Side-chain changes in a minibinder against an HPF/RaiA family protein

The target, an HPF/RaiA family ribosome-associated protein from Rhodocyclaceae: MKVEVQAKGLSAATFFRQHARKRMNVALGRFRDSVQTITVHLSDINGPRGGADKLCRIVVRLKNSSLVVIEELGDDIFKVIDKVADRVHQSVSRQVGRVNRAARGQHRTITQLQLLPEAV

The starting design, an 88-residue helical minibinder: MSAEEYIRRLERLIEILSRLVNRAERMEDAKRLIAIAERYLERADRVAEGLHRAMEEDPNADEARARRLAFRLHRLQSRLKRVKARNA

The predicted pose of the binder on its target:
């Protein structure tokens, strides 16, 4: 499952990108049949003052075009990534459950329509 | 170059960079030290990239140590950015 990670302008970015890919693959792997795209943005948002200035934002697009967006801020980018992974797992799990129940309803409706004679 | 050799080189660069950033934080006019520190940061980033590639080929590489070094380098970059903004 492909996870796109952007970490432009961060020193040692390769390490943070790889950690994000690994964590998001673990968090979302069981939903791969429902997920279309996964995009992660890593950045440093506070300039000169410091503090909780490391941002991780994930956007997950599901195959039915639903979006799940999770964003976390903190002072340790490895920990921020971990927190985003946990939250996105929970959010995608809930959204996929909703979609699956709706799809069962639509399938039943489509089956009934297929049995109706076509009006000319 | 092996992952262990990259780790040792990265440690040396981070030590140098830490001293430069520490000194620049104490100075009112640190423009020269900032320029030198930025050159060391660029070199350290290249070594970190090489380290990551070497670790992909070596399952026995010390990943925990490499991650700690990556974190330290990133924090030094953040500190250097703050010093640079103060000297703008």

The site combined a helical, largely aromatic patch on the target (Phe15, Phe16, Phe78) with a loop from Gly9 to Ala12 and a polar region around Asp44, Asn46, Asp53, Lys54 and Asp75. The binder faced it with helices 2 and 3. All structures and outcomes here were predicted, and none was measured. Each round made substitutions in the reference, the best-ranked binder up to that point.

Round 1 introduced A48D and E49F in helix 2, and the calculation strongly disfavored them. Binder Ala48 had only grazed target Phe15, as Glu49 had Thr14, and the variant could not be placed reliably. A carboxylate beside an aromatic ring may have been costly, but so may the added bulk at 49. The starting design remained the reference.

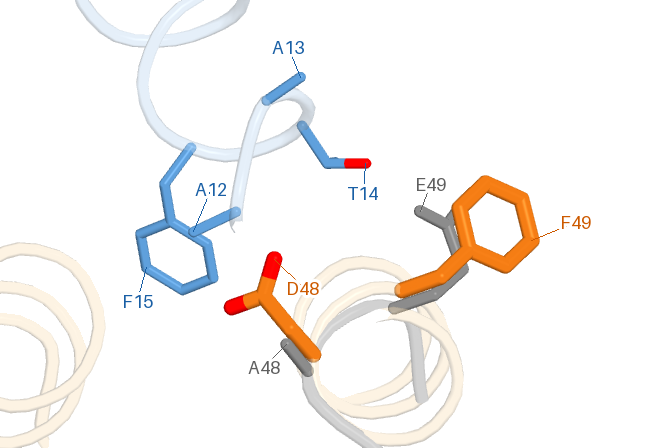
A48D and E49F near target Thr14 and Phe15, with old side chains in gray, new ones in orange and target residues in blue. In every panel, a dashed line is a polar contact in that particular model; some don't hold up in repeat predictions, and the text doesn't count them.

Round 2 paired L73A with R82Y in helix 3, and the design underperformed badly in silico. Binder Leu73 had rested against target Ser11, and Arg82 against Pro48. The substitutions removed nonpolar surface at one position and positive charge at the other, but without a trustworthy complex neither could be singled out. Both were dropped.

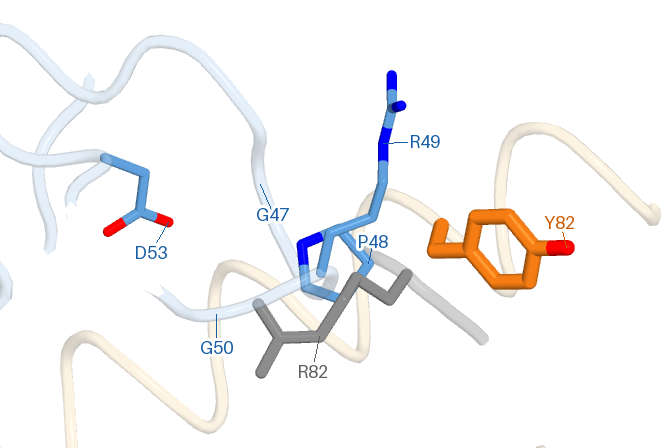
R82Y beside the target loop from Gly47 to Gly50, with Asp53.

Q77H, in round 3, was predicted to be harmful and was not kept. From helix 3, binder Gln77 had hydrogen-bonded to the target backbone at Gly9 and Ser11 and to the Ser11 side chain, while touching Leu10. Histidine held only Ser11, without the backbone bonds, and the bonds from binder Asp45 to Ser11 and binder His74 to target Lys54 also disappeared. A rigid ring probably could not reproduce the amide's geometry.

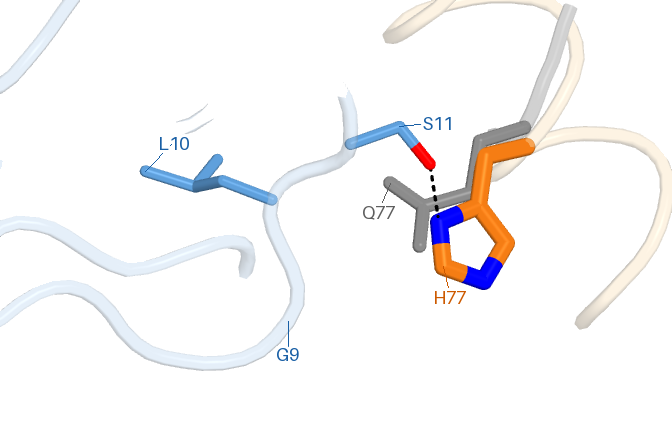
Q77H at target Gly9, Leu10 and Ser11.

Round 4 combined E42R and F71V, which outperformed the reference by a wide margin in silico. Position 42, in helix 2, had no lasting target contact in either form. In helix 3, Phe71 had lain against target Asp76, whereas valine met Phe78, a more natural nonpolar partner. Binder Ala70 also reached target Phe16, and binder Arg75 bonded to the backbone of target Asp75. The smaller side chain may have let the helix settle, though the charge reversal at 42 could also have contributed. This became the reference.

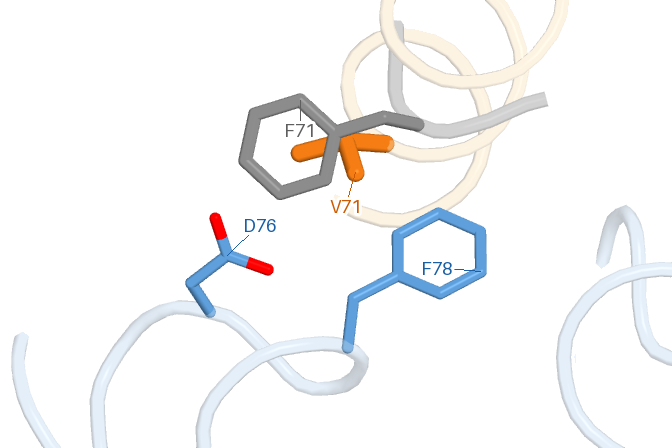
F71V with target Asp76 and Phe78.

With Q77E in round 5, the design was far inferior by the score and was discarded. Glutamate kept the hydrogen bonds to target Ser11 but lost Gly9 and Leu10. Binder Lys81 picked up the Gly9 backbone, while binder Asp45 lost its bond to Ser11 and Arg82 its bond to target Asn46. Glutamate has glutamine's shape but normally cannot donate a hydrogen bond, suggesting that this loop needed a well-placed donor.

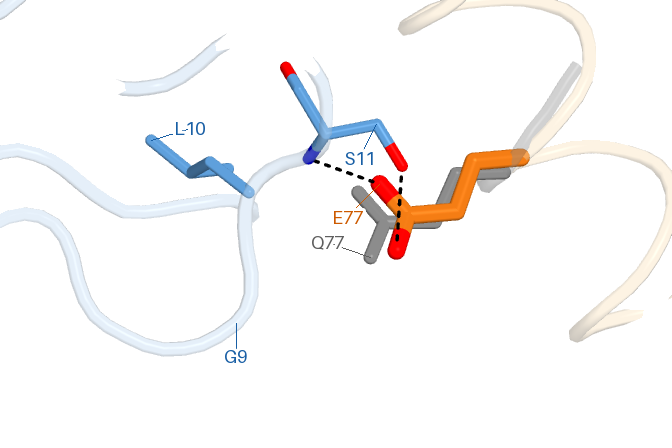
Q77E beside the target loop from Gly9 to Ser11.

Round 6 brought K31R and A85R, a pair the calculation favored, and both were carried forward. Position 31, in helix 2, stayed clear of the target. Near the end of helix 3, Ala85 had made no steady contact, but arginine reached the backbone and side chain of target Asn46. Binder Ser78 also bonded to Asn46, while Arg82 let go of it. The longer reach at 85 was the likelier explanation, although it was not tested alone.

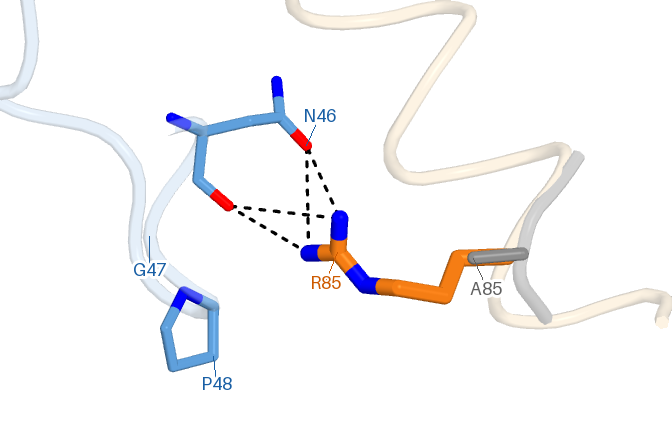
A85R with target Asn46, Gly47 and Pro48.

In round 7, R67L and K81E made the design much less likely to bind, by the model, and were rejected. In helix 3, Arg67 had leaned on target Phe78, and Lys81 had brushed Gly9, Asp44 and Asn46. No dependable complex emerged. Glutamate near Asp44 could have been repelled, or leucine could have lacked arginine's reach.

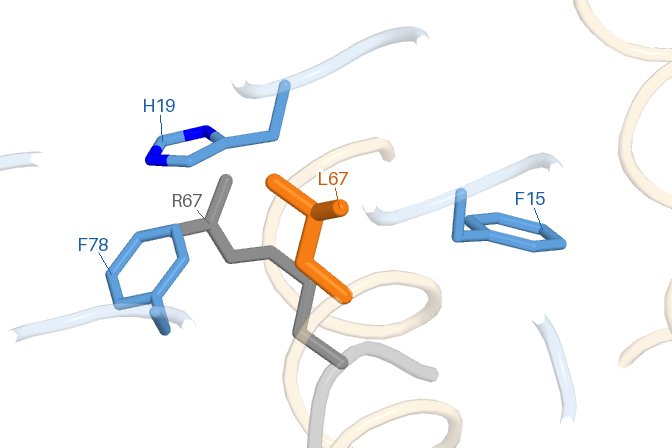
R67L among target Phe15, His19 and Phe78.

Round 8 tried A66F together with Q77H, and the pair was predicted to be very harmful. Binder Ala66, in helix 3, had sat against target Phe15, and Gln77 had held the Gly9 to Ser11 loop. The variant's position on the target was uncertain. Histidine had already fared poorly alone, so crowding by Phe66 was only a possible further cost. Neither was kept.

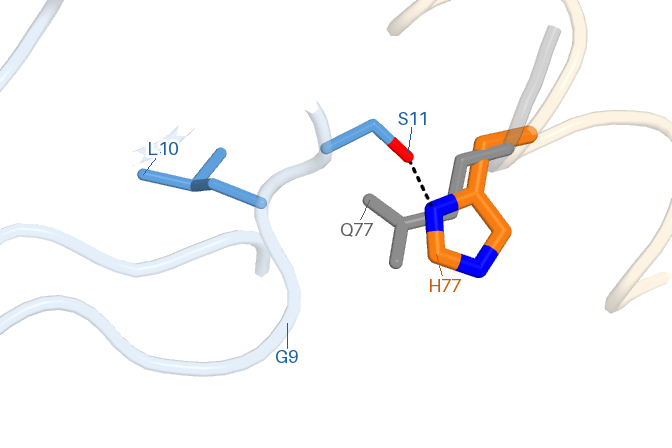
Q77H next to target Gly9, Leu10 and Ser11.

H74S, in round 9, was superior by the score and became the reference. Binder His74, in helix 3, had touched target Phe16, Asp44, Lys54 and Ile77, of which serine kept only Phe16. Nearby, however, binder Ala70 gained target Phe78, Val71 gained target Asp76, and Arg75 formed a salt bridge with target Asp75. Removing the ring apparently let its neighbors fit better: a residue with many contacts can still be in the way.

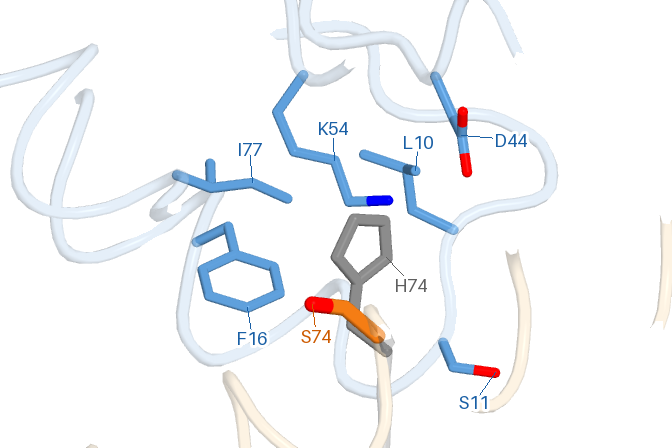
H74S with target Phe16, Asp44, Lys54 and Ile77.

Round 10 tested L41F in helix 2, which was predicted to be harmless but no help. Both side chains only skimmed target Ser11, so the ring found little to bury, although binder Ala48 came against target Ala12. Leucine stayed.

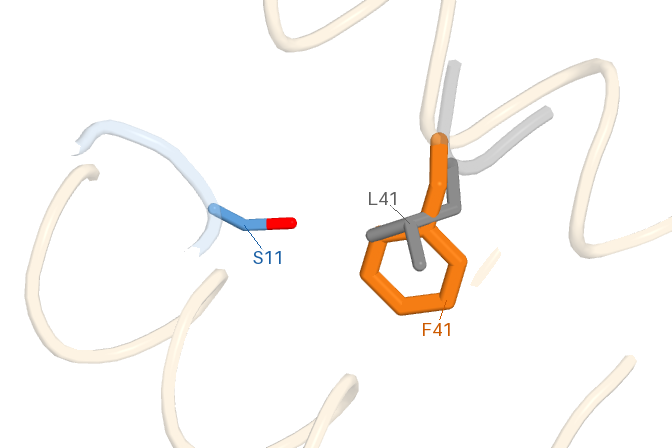
L41F near target Ser11.

S78R underperformed in silico in round 11 and was dropped. Binder Ser78, in helix 3, had hydrogen-bonded to target Asp44, Lys54 and Asn46. Arginine bonded to Asn46 and the Ile45 backbone and formed a salt bridge with Asp53, but gave up the hydrogen bonds to Asp44 and Lys54. Binder Ala70 lost target Phe78, and Arg85 lost the Asn46 backbone. The new charge pair apparently did not repay displacing a compact hydroxyl.

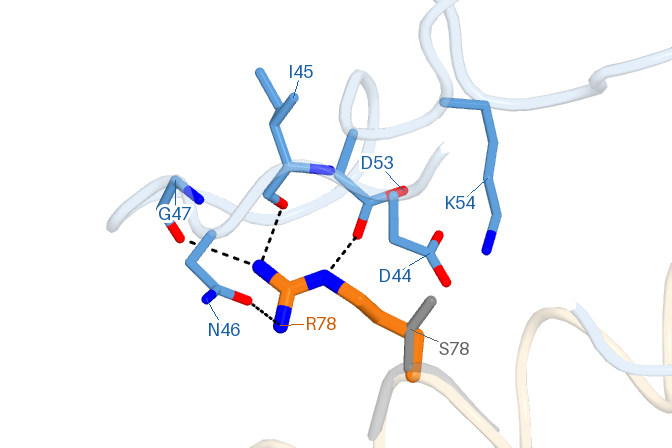
S78R among target Asp44, Ile45, Asn46, Asp53 and Lys54.

In round 12, L51H was disfavored by the calculation, so leucine was retained. Either residue, from helix 2, lay against target Phe15, and the variant even added hydrogen bonds elsewhere. The contacts did not explain the result, though a polar imidazole may have been a poorer cover for that ring.

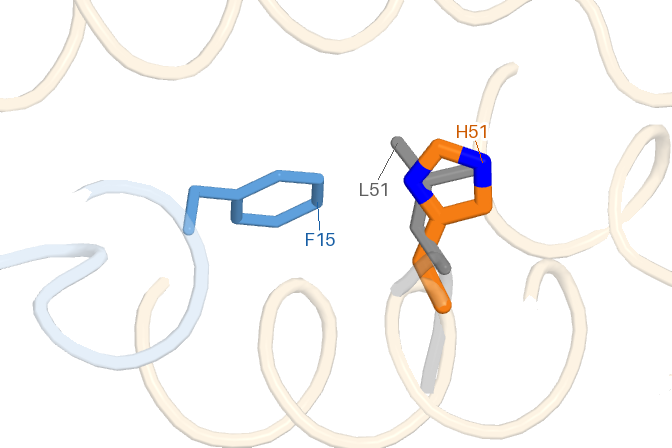
L51H against target Phe15.

Round 13 made S74T, which tied with the reference by the score and was not adopted. Threonine kept the contact with target Phe16. Binder Lys81 gained a salt bridge to target Asp44, while Ala70 lost Phe78 and Arg75 lost its backbone bond to target Asp75. Either small hydroxyl residue seemed to suit the position.

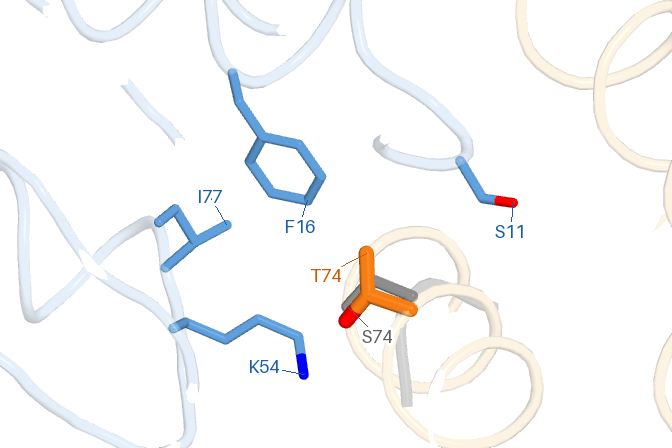
S74T with target Ser11, Phe16, Lys54 and Ile77.

L73I and R75H, in round 14, were together predicted to be neutral, and the reference stood. Isoleucine kept target Ser11 and added Ala12. Histidine preserved the hydrogen bond to the backbone of target Asp75 but lost the salt bridge, which therefore looked dispensable, unless the isoleucine compensated.

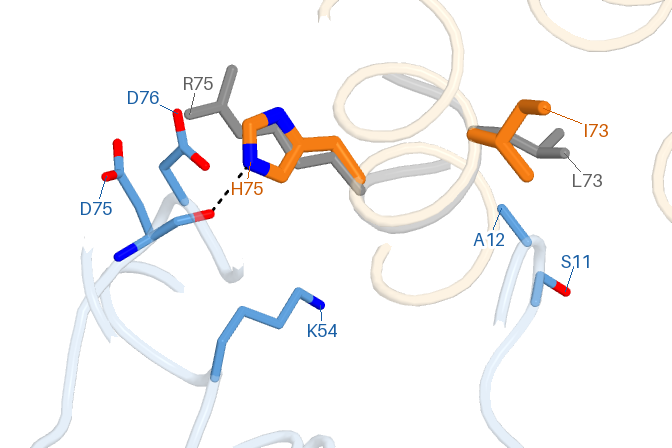
L73I and R75H with target Ser11, Ala12 and Asp75.

Round 15 introduced R75K and R82K, leaving the design about as likely to bind, by the model. The lysines preserved the salt bridges to target Asp75 and Asp53, respectively, while arginine's hydrogen bonds to the Asp75 and Gly47 backbones were lost. Either positive side chain appeared adequate, and the arginines remained.

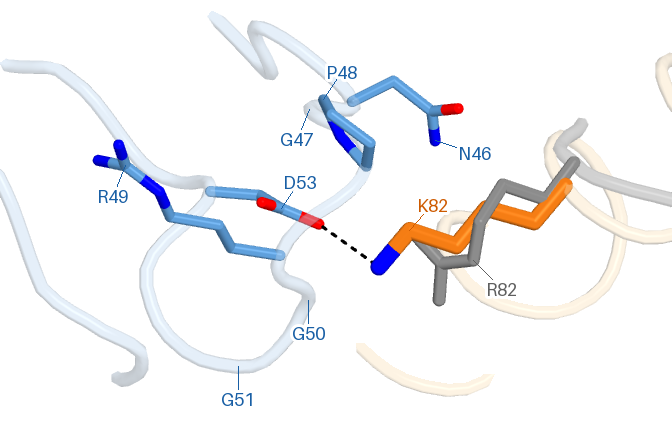
R82K with target Gly47 and Asp53.

D45T and A70S came together in round 16 and were heavily disfavored by the calculation. Binder Asp45, in helix 2, had bonded to target Ser11 and the Ala12 backbone, whereas threonine kept only the Ser11 bond. In helix 3, Ala70 had nestled among target Phe15, Phe16 and Phe78, and serine lost Phe78. A weaker hold on the loop or a hydroxyl among aromatic rings could each have been responsible. Both were discarded.

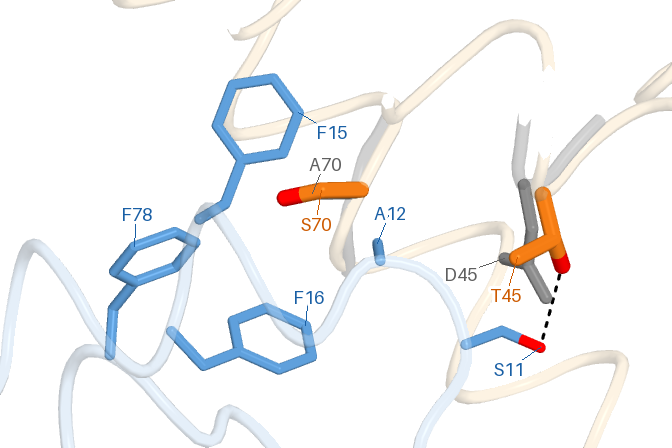
D45T and A70S with target Ser11, Ala12, Phe15, Phe16 and Phe78.

K81Q, in round 17, performed on a par with the reference in silico and was not taken up. Binder Lys81 had rested on target Asn46, which glutamine scarcely reached. Neither that contact nor the positive charge seemed to matter much.

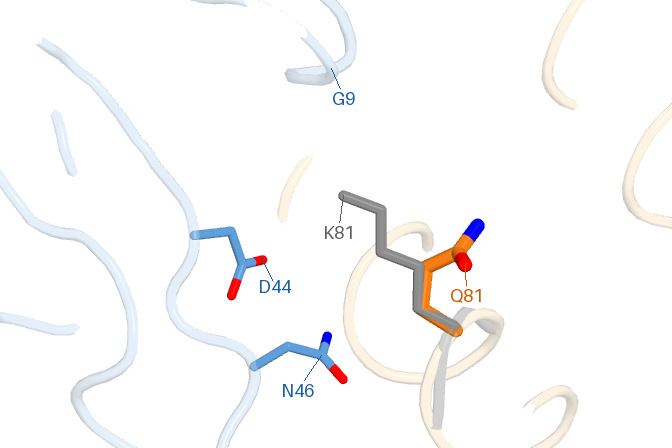
K81Q near target Gly9, Asp44 and Asn46.

Round 18 joined K81L with R85K, and the calculation showed no real preference, so the reference was unchanged. Leucine maintained the contact with target Asn46, and Lys85 bonded to its side chain but no longer its backbone. Position 81 thus accepted uncharged residues, while a long positive residue seemed sufficient at 85.

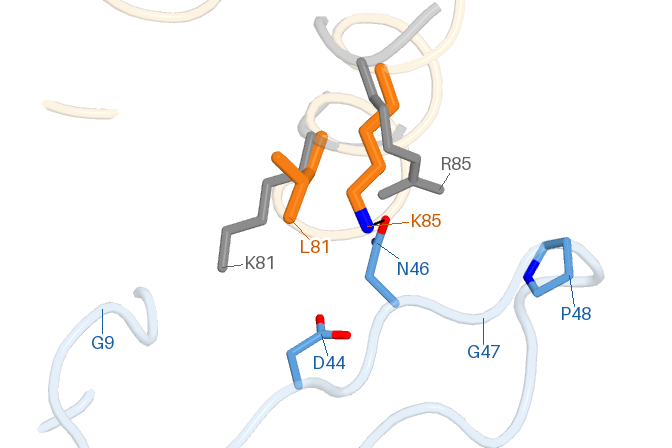
K81L and R85K around target Asp44, Asn46 and Gly47.

In round 19, E5Q and A70V were predicted to be harmless, without a gain, and were not kept. Position 5, in helix 1, made no steady target contact. Val70 retained all three target phenylalanines and added Ala12, but binder Ala66 lost Phe15. The pocket apparently had room for a slightly larger nonpolar group.

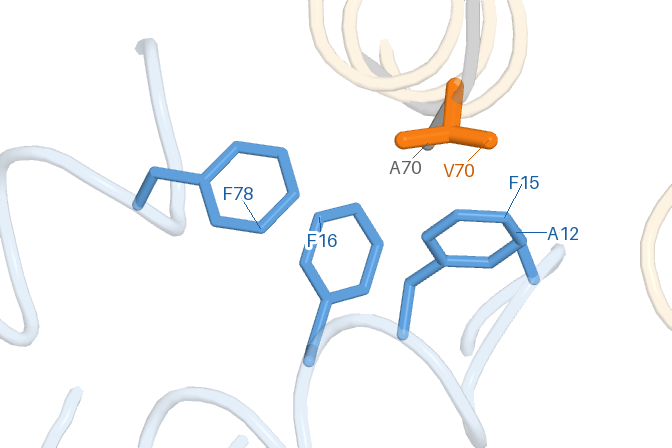
A70V among target Ala12, Phe15, Phe16 and Phe78.

The best design overall was the reference from round 9, carrying K31R, E42R, F71V, H74S and A85R. It far outperformed the start in silico, and its interface was predicted with confidence.

Its sequence: MSAEEYIRRLERLIEILSRLVNRAERMEDARRLIAIAERYLRRADRVAEGLHRAMEEDPNADEARARRLAVRLSRLQSRLKRVKRRNA

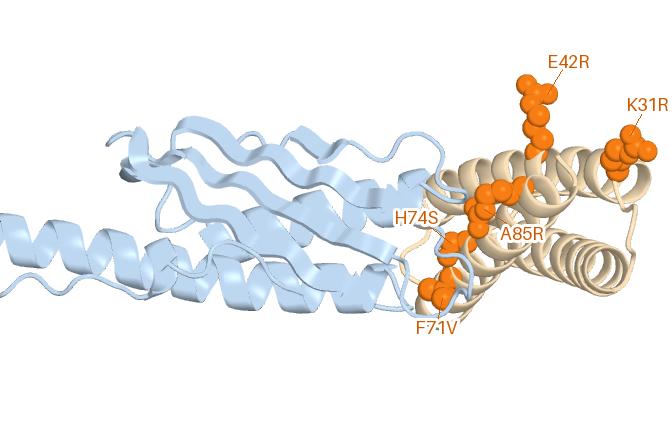
The whole final complex, with the target in pale blue, the binder in pale orange and side chains that differ from the start as orange spheres.

At the target's aromatic patch, the predictions favored a close, mostly nonpolar fit: binder Leu51 against Phe15, alanine or valine at 70, and serine or threonine at 74 against Phe16. The best design also had Val71 and Arg67 against Phe78, with His52, Met55 and Ala66 around Phe15. At the Gly9 to Ala12 loop they favored glutamine at binder position 77, supported by Asp45 and by leucine or isoleucine at 73. In the polar region they favored a small Ser78 bonding to target Asp44 and Lys54, with arginine or lysine at binder positions 75, 82 and 85 facing target Asp75, Asp53 and Asn46. Histidine was tolerated at 75, and positions 41 and 81 allowed some variety.

The predictions argued against histidine at binder positions 51, 74 or 77, glutamate at 77 and arginine at 78. They also disfavored A48D with E49F, L73A with R82Y, R67L with K81E, A66F with Q77H, and D45T with A70S, though only as pairs. Overall, they favored compact side chains at the center of the interface, precise hydrogen bonds to the target's loop and long positive side chains along the polar edge.